# Editing a minibinder against a Pseudomonas MBL fold metallo-hydrolase

The target is an MBL fold metallo-hydrolase from Pseudomonas: MEPKHVEHLLISVEPHERRMSHWVYAPRVVDTRDGRVLLDLGGGPWDLVSTAQSATAVELLLRQYPGDREAVCLSICLADNSLWLGNCRVAAGDIPGALERAQA

Starting binder: QRLPFIVKSPGFEAAQRIRAIMDRVESGDVEAAAAGLREFRALRREFPGNREVEGNVRHAREALAERFPIAEVLRSGPFNQ

Folding the sequences together gives this model.
Amino acid sequence: MEPKHVEHLLISVEPHERRMSHWVYAPRVVDTRDGRVLLDLGGGPWDLVSTAQSATAVELLLRQYPGDREAVCLSICLADNSLWLGNCRVAAGDIPGALERAQA
Amino acid sequence: QRLPFIVKSPGFEAAQRIRAIMDRVESGDVEAAAAGLREFRALRREFPGNREVEGNVRHAREALAERFPIAEVLRSGPFNQ
């Protein structure tokens, strides 16, 4: 998997074959300046649907497999690498739980 | 703005294209579904033997079939499915 850079962030995906040959592409994000892993959803059910970039943030649109639940937008602030679900800052260690709570 | 961040991942690229196809099918009619089936066949030809493409296309065709009877979709255009 060939990752790419967005400013100082390296975004890559880990493909996982799920039931009925459905493939999930779990994101991993690394700060290339110090090698710090900011997000790693590998091995989990979160599929990277799309990415977007603004001047201040990178946005990851994530969908949980299985099911047809609405996707969740996880934002990474470029200035300080903080992680956000909507207006709520989330600690890296709480991301899986916060993502599950963000889905209705 | 979509940045190309997975240049050497044919499976992920194809998955993104399949999602775009299904978005059009879900917002369209039988003609959109028929076009979607043609695009899935083209993707399989573009990525021969790719397990991710085969699996994701199969999944998408099943989702399409839940919305449109396949016989009705085939009548909308001349092709063999």

Every structure and change in binding described here is predicted, not measured.

## 1. Gln1→Leu and Glu52→Leu

Problem: How does the binder fare with Gln1→Leu at its tip and Glu52→Leu in helix 3?

Solution: It ranks far lower, with no reliable pose. Gln1 only grazes the target, whereas Glu52 lies against target Trp23 and Tyr25 and hydrogen-bonds to the latter. Leucine's side chain cannot make that bond, so position 52 is the likelier cause.

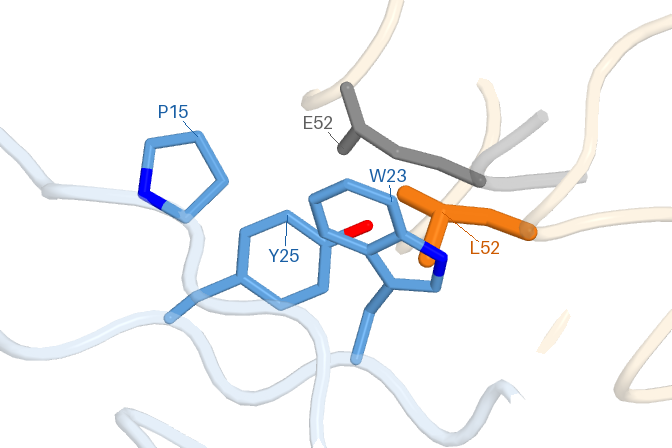
Glu52→Leu on the earlier pose, with the old side chain gray, the new one orange, and target Pro15, Trp23 and Tyr25 blue. The close-ups each come from a single predicted structure, whose polar contacts are dashed; a bond that most other predictions lack is treated as absent in the text.

## 2. Arg2→Pro

Problem: What does Arg2→Pro do in the binder's opening loop?

Solution: Predicted affinity holds about level, and the working design stays. Neither residue keeps a steady contact with the target, which may explain why the charge is dispensable.

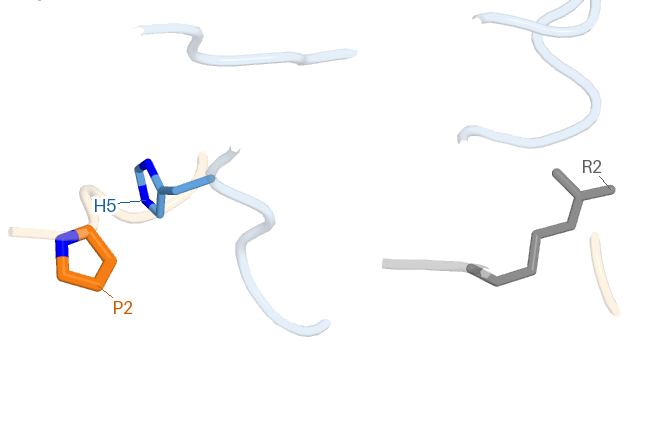
Arg2→Pro with target His5, the old binder overlaid on the new pose.

## 3. Arg2→Met and Glu52→Lys

Problem: What if Arg2→Met in that loop accompanies Glu52→Lys in helix 3?

Solution: The candidate is far inferior by the score and cannot be placed confidently. Arg2 has no lasting contact to lose, so suspicion falls on the charge reversal beside target Trp23 and Tyr25. Lysine's side chain cannot accept a hydrogen bond as glutamate's can.

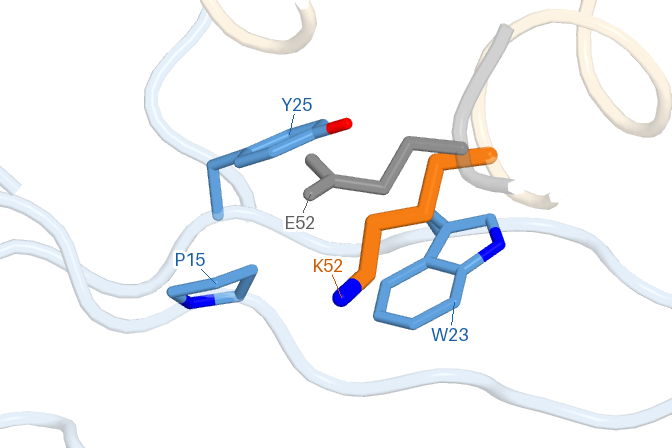
Glu52→Lys on the earlier pose, with target Pro15, Trp23 and Tyr25.

## 4. Arg58→Pro

Problem: Where does Arg58→Pro, in helix 3, rank?

Solution: It ranks far lower, and its pose is uncertain. Arg58 merely brushes target Ser21, so lost contact explains little. Proline lacks a backbone NH and probably distorts the helix that carries binder Glu52, Asn56 and His59.

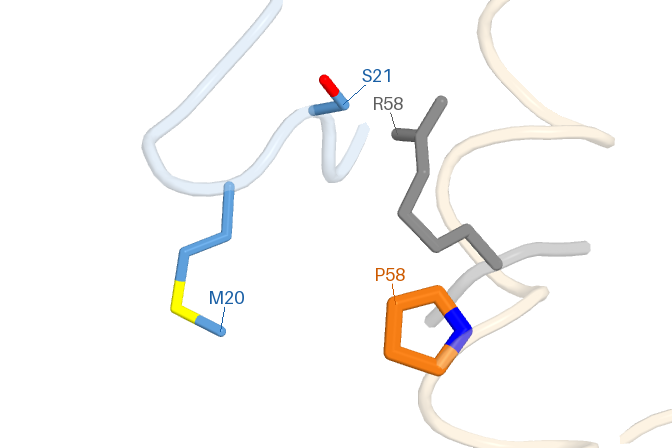
Arg58→Pro on the earlier pose, with target Met20 and Ser21.

## 5. Arg51→Lys and Glu52→Gln

Problem: What comes of the neighbouring helix 3 edits Arg51→Lys and Glu52→Gln?

Solution: Predicted affinity falls sharply, leaving no dependable pose. In the working design, Arg51 forms a salt bridge with target Glu17, and Glu52 bonds to target Tyr25. Lysine keeps the charge with less reach, while glutamine keeps the shape without the charge. Either difference could be responsible.

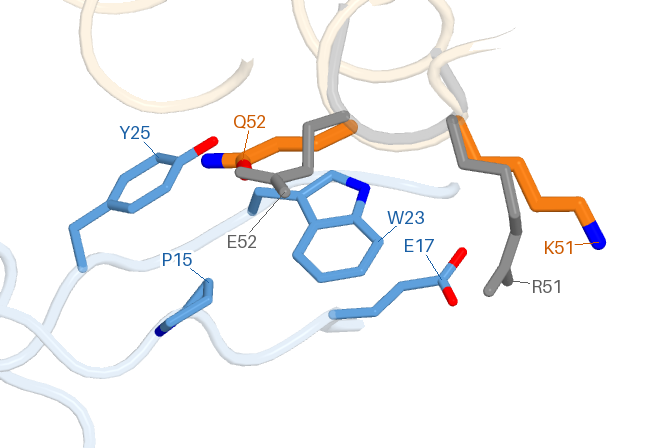
Glu52→Gln and Arg51→Lys on the earlier pose, with target Glu17, Trp23 and Tyr25.

## 6. Arg2→Leu and Gln16→Ile

Problem: How do Arg2→Leu in the opening loop and Gln16→Ile in helix 1 perform?

Solution: The pair is far inferior by the score, and no convincing complex emerges. Gln16 hydrogen-bonds to the backbone of target Val49, which isoleucine's side chain cannot do. Since position 2 tolerates proline, losing this bond is the more plausible cause.

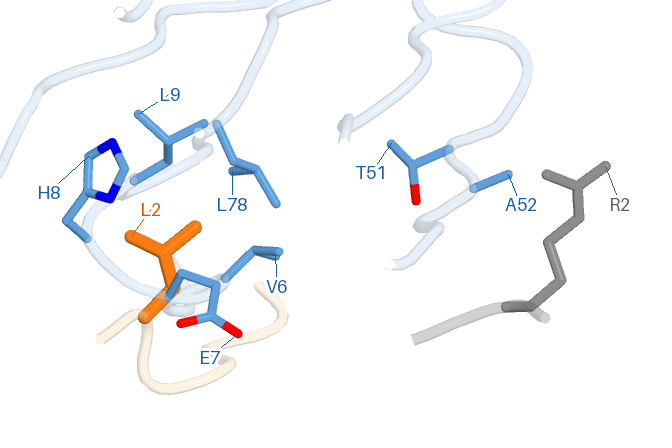
Arg2→Leu on the earlier pose, with target residues including Glu7, Leu9 and Leu78.

## 7. Phe5→Met and Phe12→Ile

Problem: What follows from Phe5→Met in the binder's strand and Phe12→Ile in helix 1?

Solution: Predicted affinity falls steeply, and the binder has no clear placement. Phe5 hardly reaches target Ile11, but Phe12 nestles against target Val13, Tyr25 and Leu48. The smaller, branched isoleucine may cover that hydrophobic patch poorly, though neither edit is tested alone.

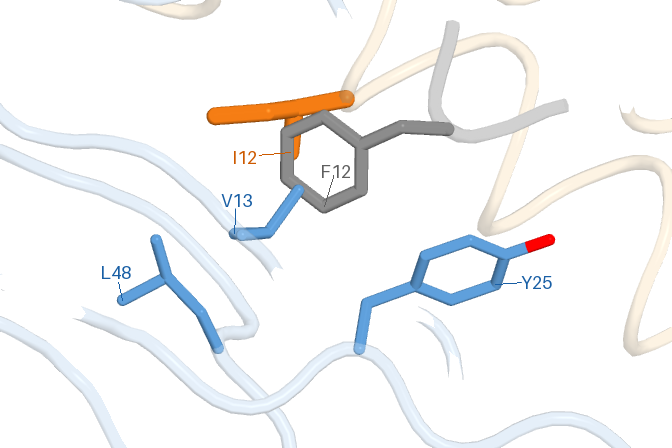
Phe12→Ile with target Val13, Tyr25 and Leu48.

## 8. Val7→Asn and Glu52→Tyr

Problem: What happens with Val7→Asn just after the strand and Glu52→Tyr in helix 3?

Solution: This candidate ranks far lower and lacks a trustworthy pose. Val7 has no stable partner on the target. Tyrosine can hydrogen-bond, but its bulky, neutral ring may not suit Glu52's place against target Trp23 and Tyr25.

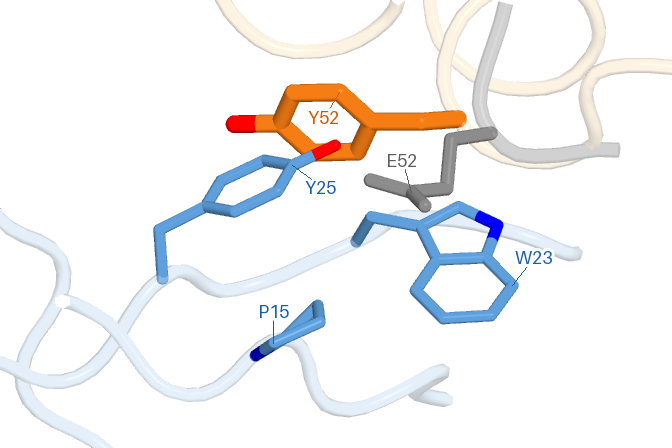
Glu52→Tyr on the earlier pose, with target Pro15, Trp23 and Tyr25.

## 9. Arg2→Ser

Problem: How does Arg2→Ser in the opening loop compare with the working design?

Solution: The two rank about equally, and the edit is not kept. Serine skims target Glu7, whereas arginine has no persistent contact. As with proline, the side chain here seems to matter little.

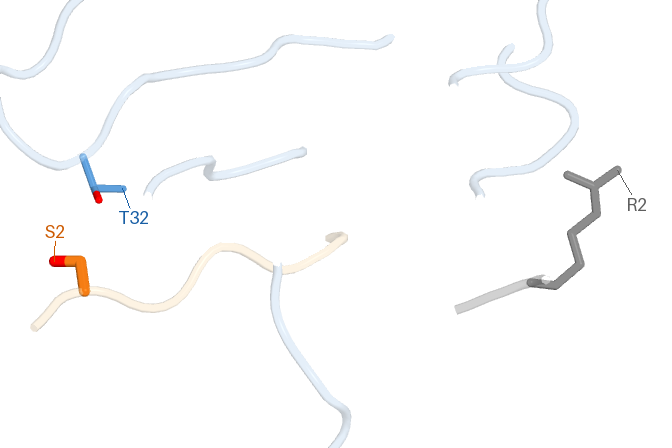
Arg2→Ser with target Thr32, the old binder overlaid on the new pose.

## 10. Arg19→Tyr and Glu52→Met

Problem: What is the effect of Arg19→Tyr in helix 1 with Glu52→Met in helix 3?

Solution: Predicted affinity falls a long way, with no settled pose. Arg19 rests on target Val49 and forms a salt bridge with target Asp47, despite the like charge of target Arg63 nearby. The edits remove the groups behind both that bridge and Glu52's bond to target Tyr25, so either could contribute.

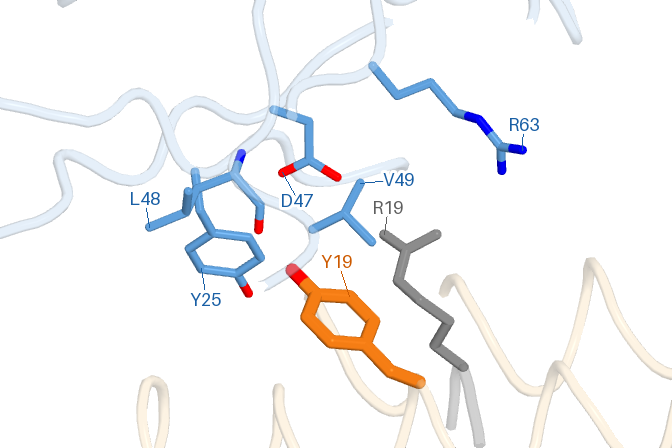
Arg19→Tyr on the earlier pose, with target Asp47, Val49 and Arg63.

## 11. Pro4→Val

Problem: Where does Pro4→Val, in the binder's strand, rank?

Solution: It ranks higher and becomes the working design. Proline makes no steady contact, while valine sits against target Leu9, Ile11, Gln53 and Val58, and its backbone hydrogen-bonds to Gln53. The pose shifts: binder Phe5 pairs backbones with target Leu9, binder Ile6 meets target Thr51, and binder Val7 meets target Leu10. Binder Gly11 loses its backbone bond to target Tyr25.

Valine favors strands and has the backbone NH that proline lacks, so it probably helps this segment lie along the target's strand while covering hydrophobic surface.

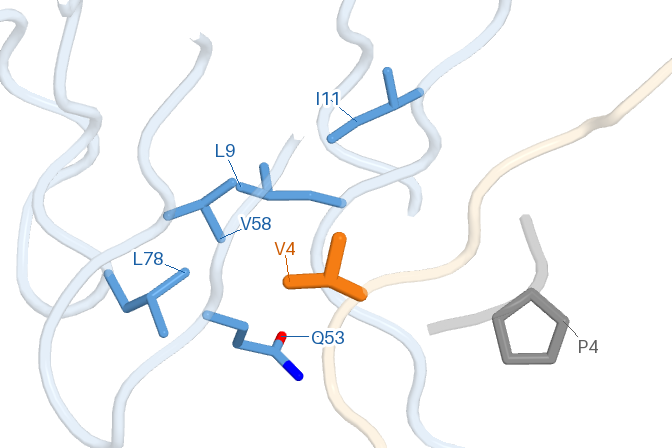
Pro4→Val with target Leu9, Ile11, Gln53 and Val58, the old binder overlaid on the new pose.

## 12. Ala15→Leu and Gly55→Tyr

Problem: What do Ala15→Leu in helix 1 and Gly55→Tyr in helix 3 do together?

Solution: They rank far lower than the new working design, with the pose unresolved. Ala15 touches target Tyr25, and Gly55 lies just within reach of target Ser21. Both replacements add considerable bulk, so crowding at either site is possible.

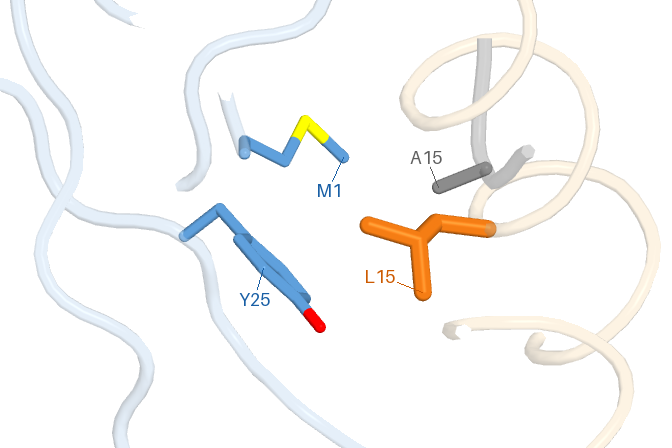
Ala15→Leu with target Met1 and Tyr25.

## 13. Phe5→Arg and Val7→Ala

Problem: How does the binder fare with Phe5→Arg in its strand and Val7→Ala just beyond?

Solution: It is superior by the score, and both edits are carried forward. Like phenylalanine, Arg5 lies against target Glu7 and Leu10 and pairs backbones with target Leu9 and Ile11, but it adds a salt bridge to Glu7. Ala7 retains valine's backbone bond to target Ile11 and contact with target Ser12, while giving up Leu10. Binder Ile6 also loses contact with target Ile11. The new charge pair may outweigh the lost packing, but the edits are not tested separately.

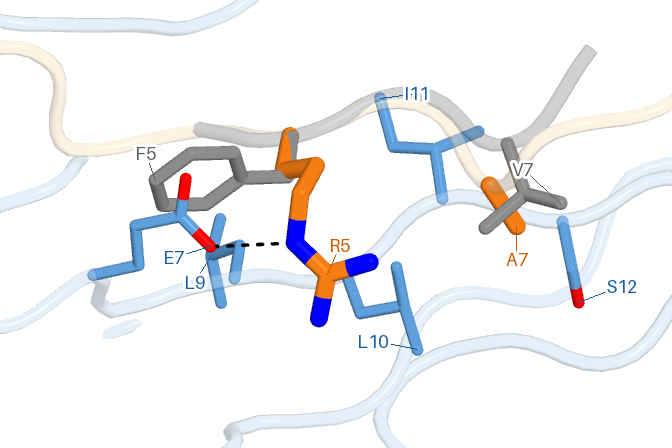
Phe5→Arg and Val7→Ala with target Glu7, Leu9, Leu10, Ile11 and Ser12.

## 14. Ser9→His and Ala15→Lys

Problem: What if Ser9→His, in the loop before helix 1, accompanies Ala15→Lys within that helix?

Solution: Predicted affinity rises, and both edits join the working design. Serine scarcely meets target Val13, whereas histidine lies against target Val13, Pro15 and Tyr25. Lys15 keeps alanine's contact with Tyr25, adds a salt bridge to target Asp47, and hydrogen-bonds to target His22 and the Trp23 backbone.

Elsewhere, binder Gly11 regains its bond to Tyr25 and binder Asn56 engages Trp23, while binder His59 leaves target Met20. Fuller packing and new polar partners could both contribute.

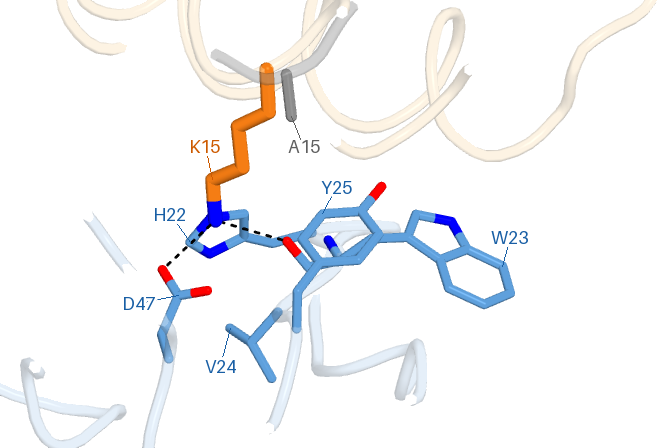
Ala15→Lys with target His22, Trp23, Tyr25 and Asp47.

## 15. Glu52→Met and Gly55→Thr

Problem: What comes of Glu52→Met and Gly55→Thr, both in helix 3?

Solution: The candidate is far inferior by the score and has no credible pose. Methionine cannot reproduce Glu52's hydrogen bond to target Tyr25. Threonine adds a branched side chain where glycine just grazes target Met20 and Ser21, which might also interfere.

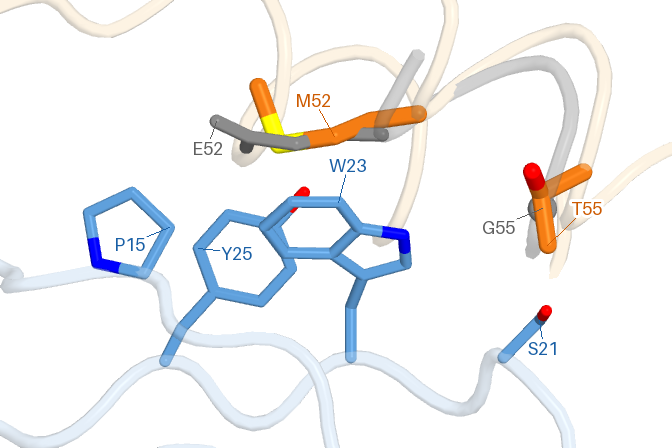
Glu52→Met and Gly55→Thr with target Pro15, Ser21, Trp23 and Tyr25.

## 16. Asn56→Tyr

Problem: How does Asn56→Tyr in helix 3 compare with the working design?

Solution: It ranks far lower and is dropped. Tyrosine still touches target Trp23 and bonds to its backbone, but only leans on target Tyr25, where asparagine makes a hydrogen bond. Binder Gly11 and Lys15 lose their bonds to target Tyr25 and His22 respectively, and binder Arg19 loses its bridge to target Asp47. The larger ring seems to unsettle the surrounding polar network.

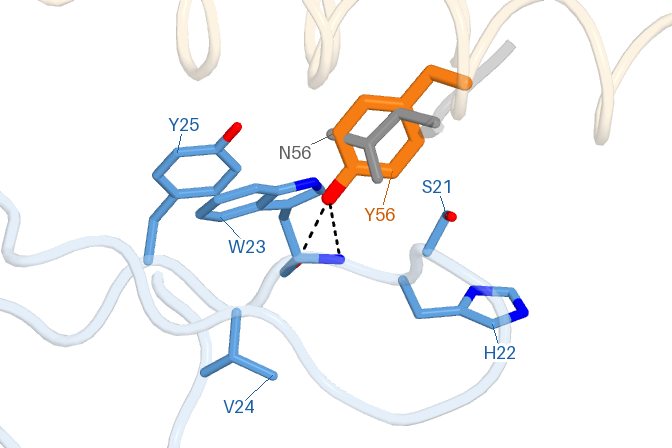
Asn56→Tyr with target Ser21 through Tyr25.

## What the target wants from a binder

The best design is candidate 14, which carries Pro4→Val, Phe5→Arg, Val7→Ala, Ser9→His and Ala15→Lys. It ranks far higher than the start, and its interface is predicted with confidence.

Final binder: QRLVRIAKHPGFEAKQRIRAIMDRVESGDVEAAAAGLREFRALRREFPGNREVEGNVRHAREALAERFPIAEVLRSGPFNQ

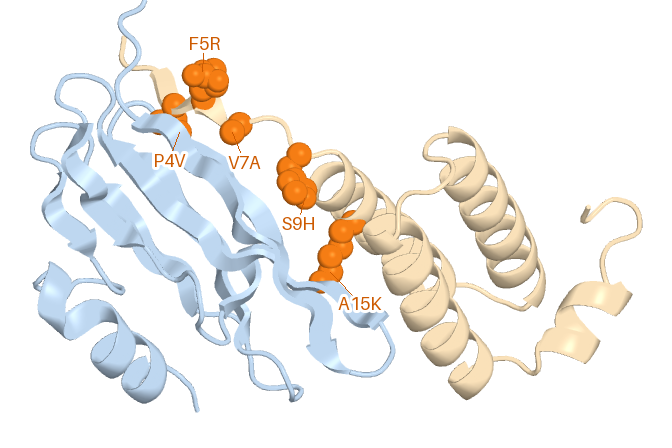
The final complex, with the target pale blue, the binder pale orange and side chains that differ from the start as orange spheres.

The predictions favor a binder strand that pairs with the backbone of target Leu9 and Ile11. A hydrophobic, strand-forming residue suits binder position 4, and a positive residue at 5, facing target Glu7, does well alongside alanine at 7. Position 2 appears permissive.

Around target Trp23 and Tyr25, they favor rings at binder positions 9 and 12, glutamate at 52 and a compact hydrogen-bonding residue at 56. The preferred design also meets target Asp47 with Lys15 and Arg19, target Glu17 with Arg51, and the target's Val49 backbone with Gln16.

They disfavor proline at binder positions 4 and 58, and tyrosine at 56. Every candidate that replaces Glu52 or enlarges Gly55 also ranks far lower, although each carries a second edit, so those cautions remain inferences.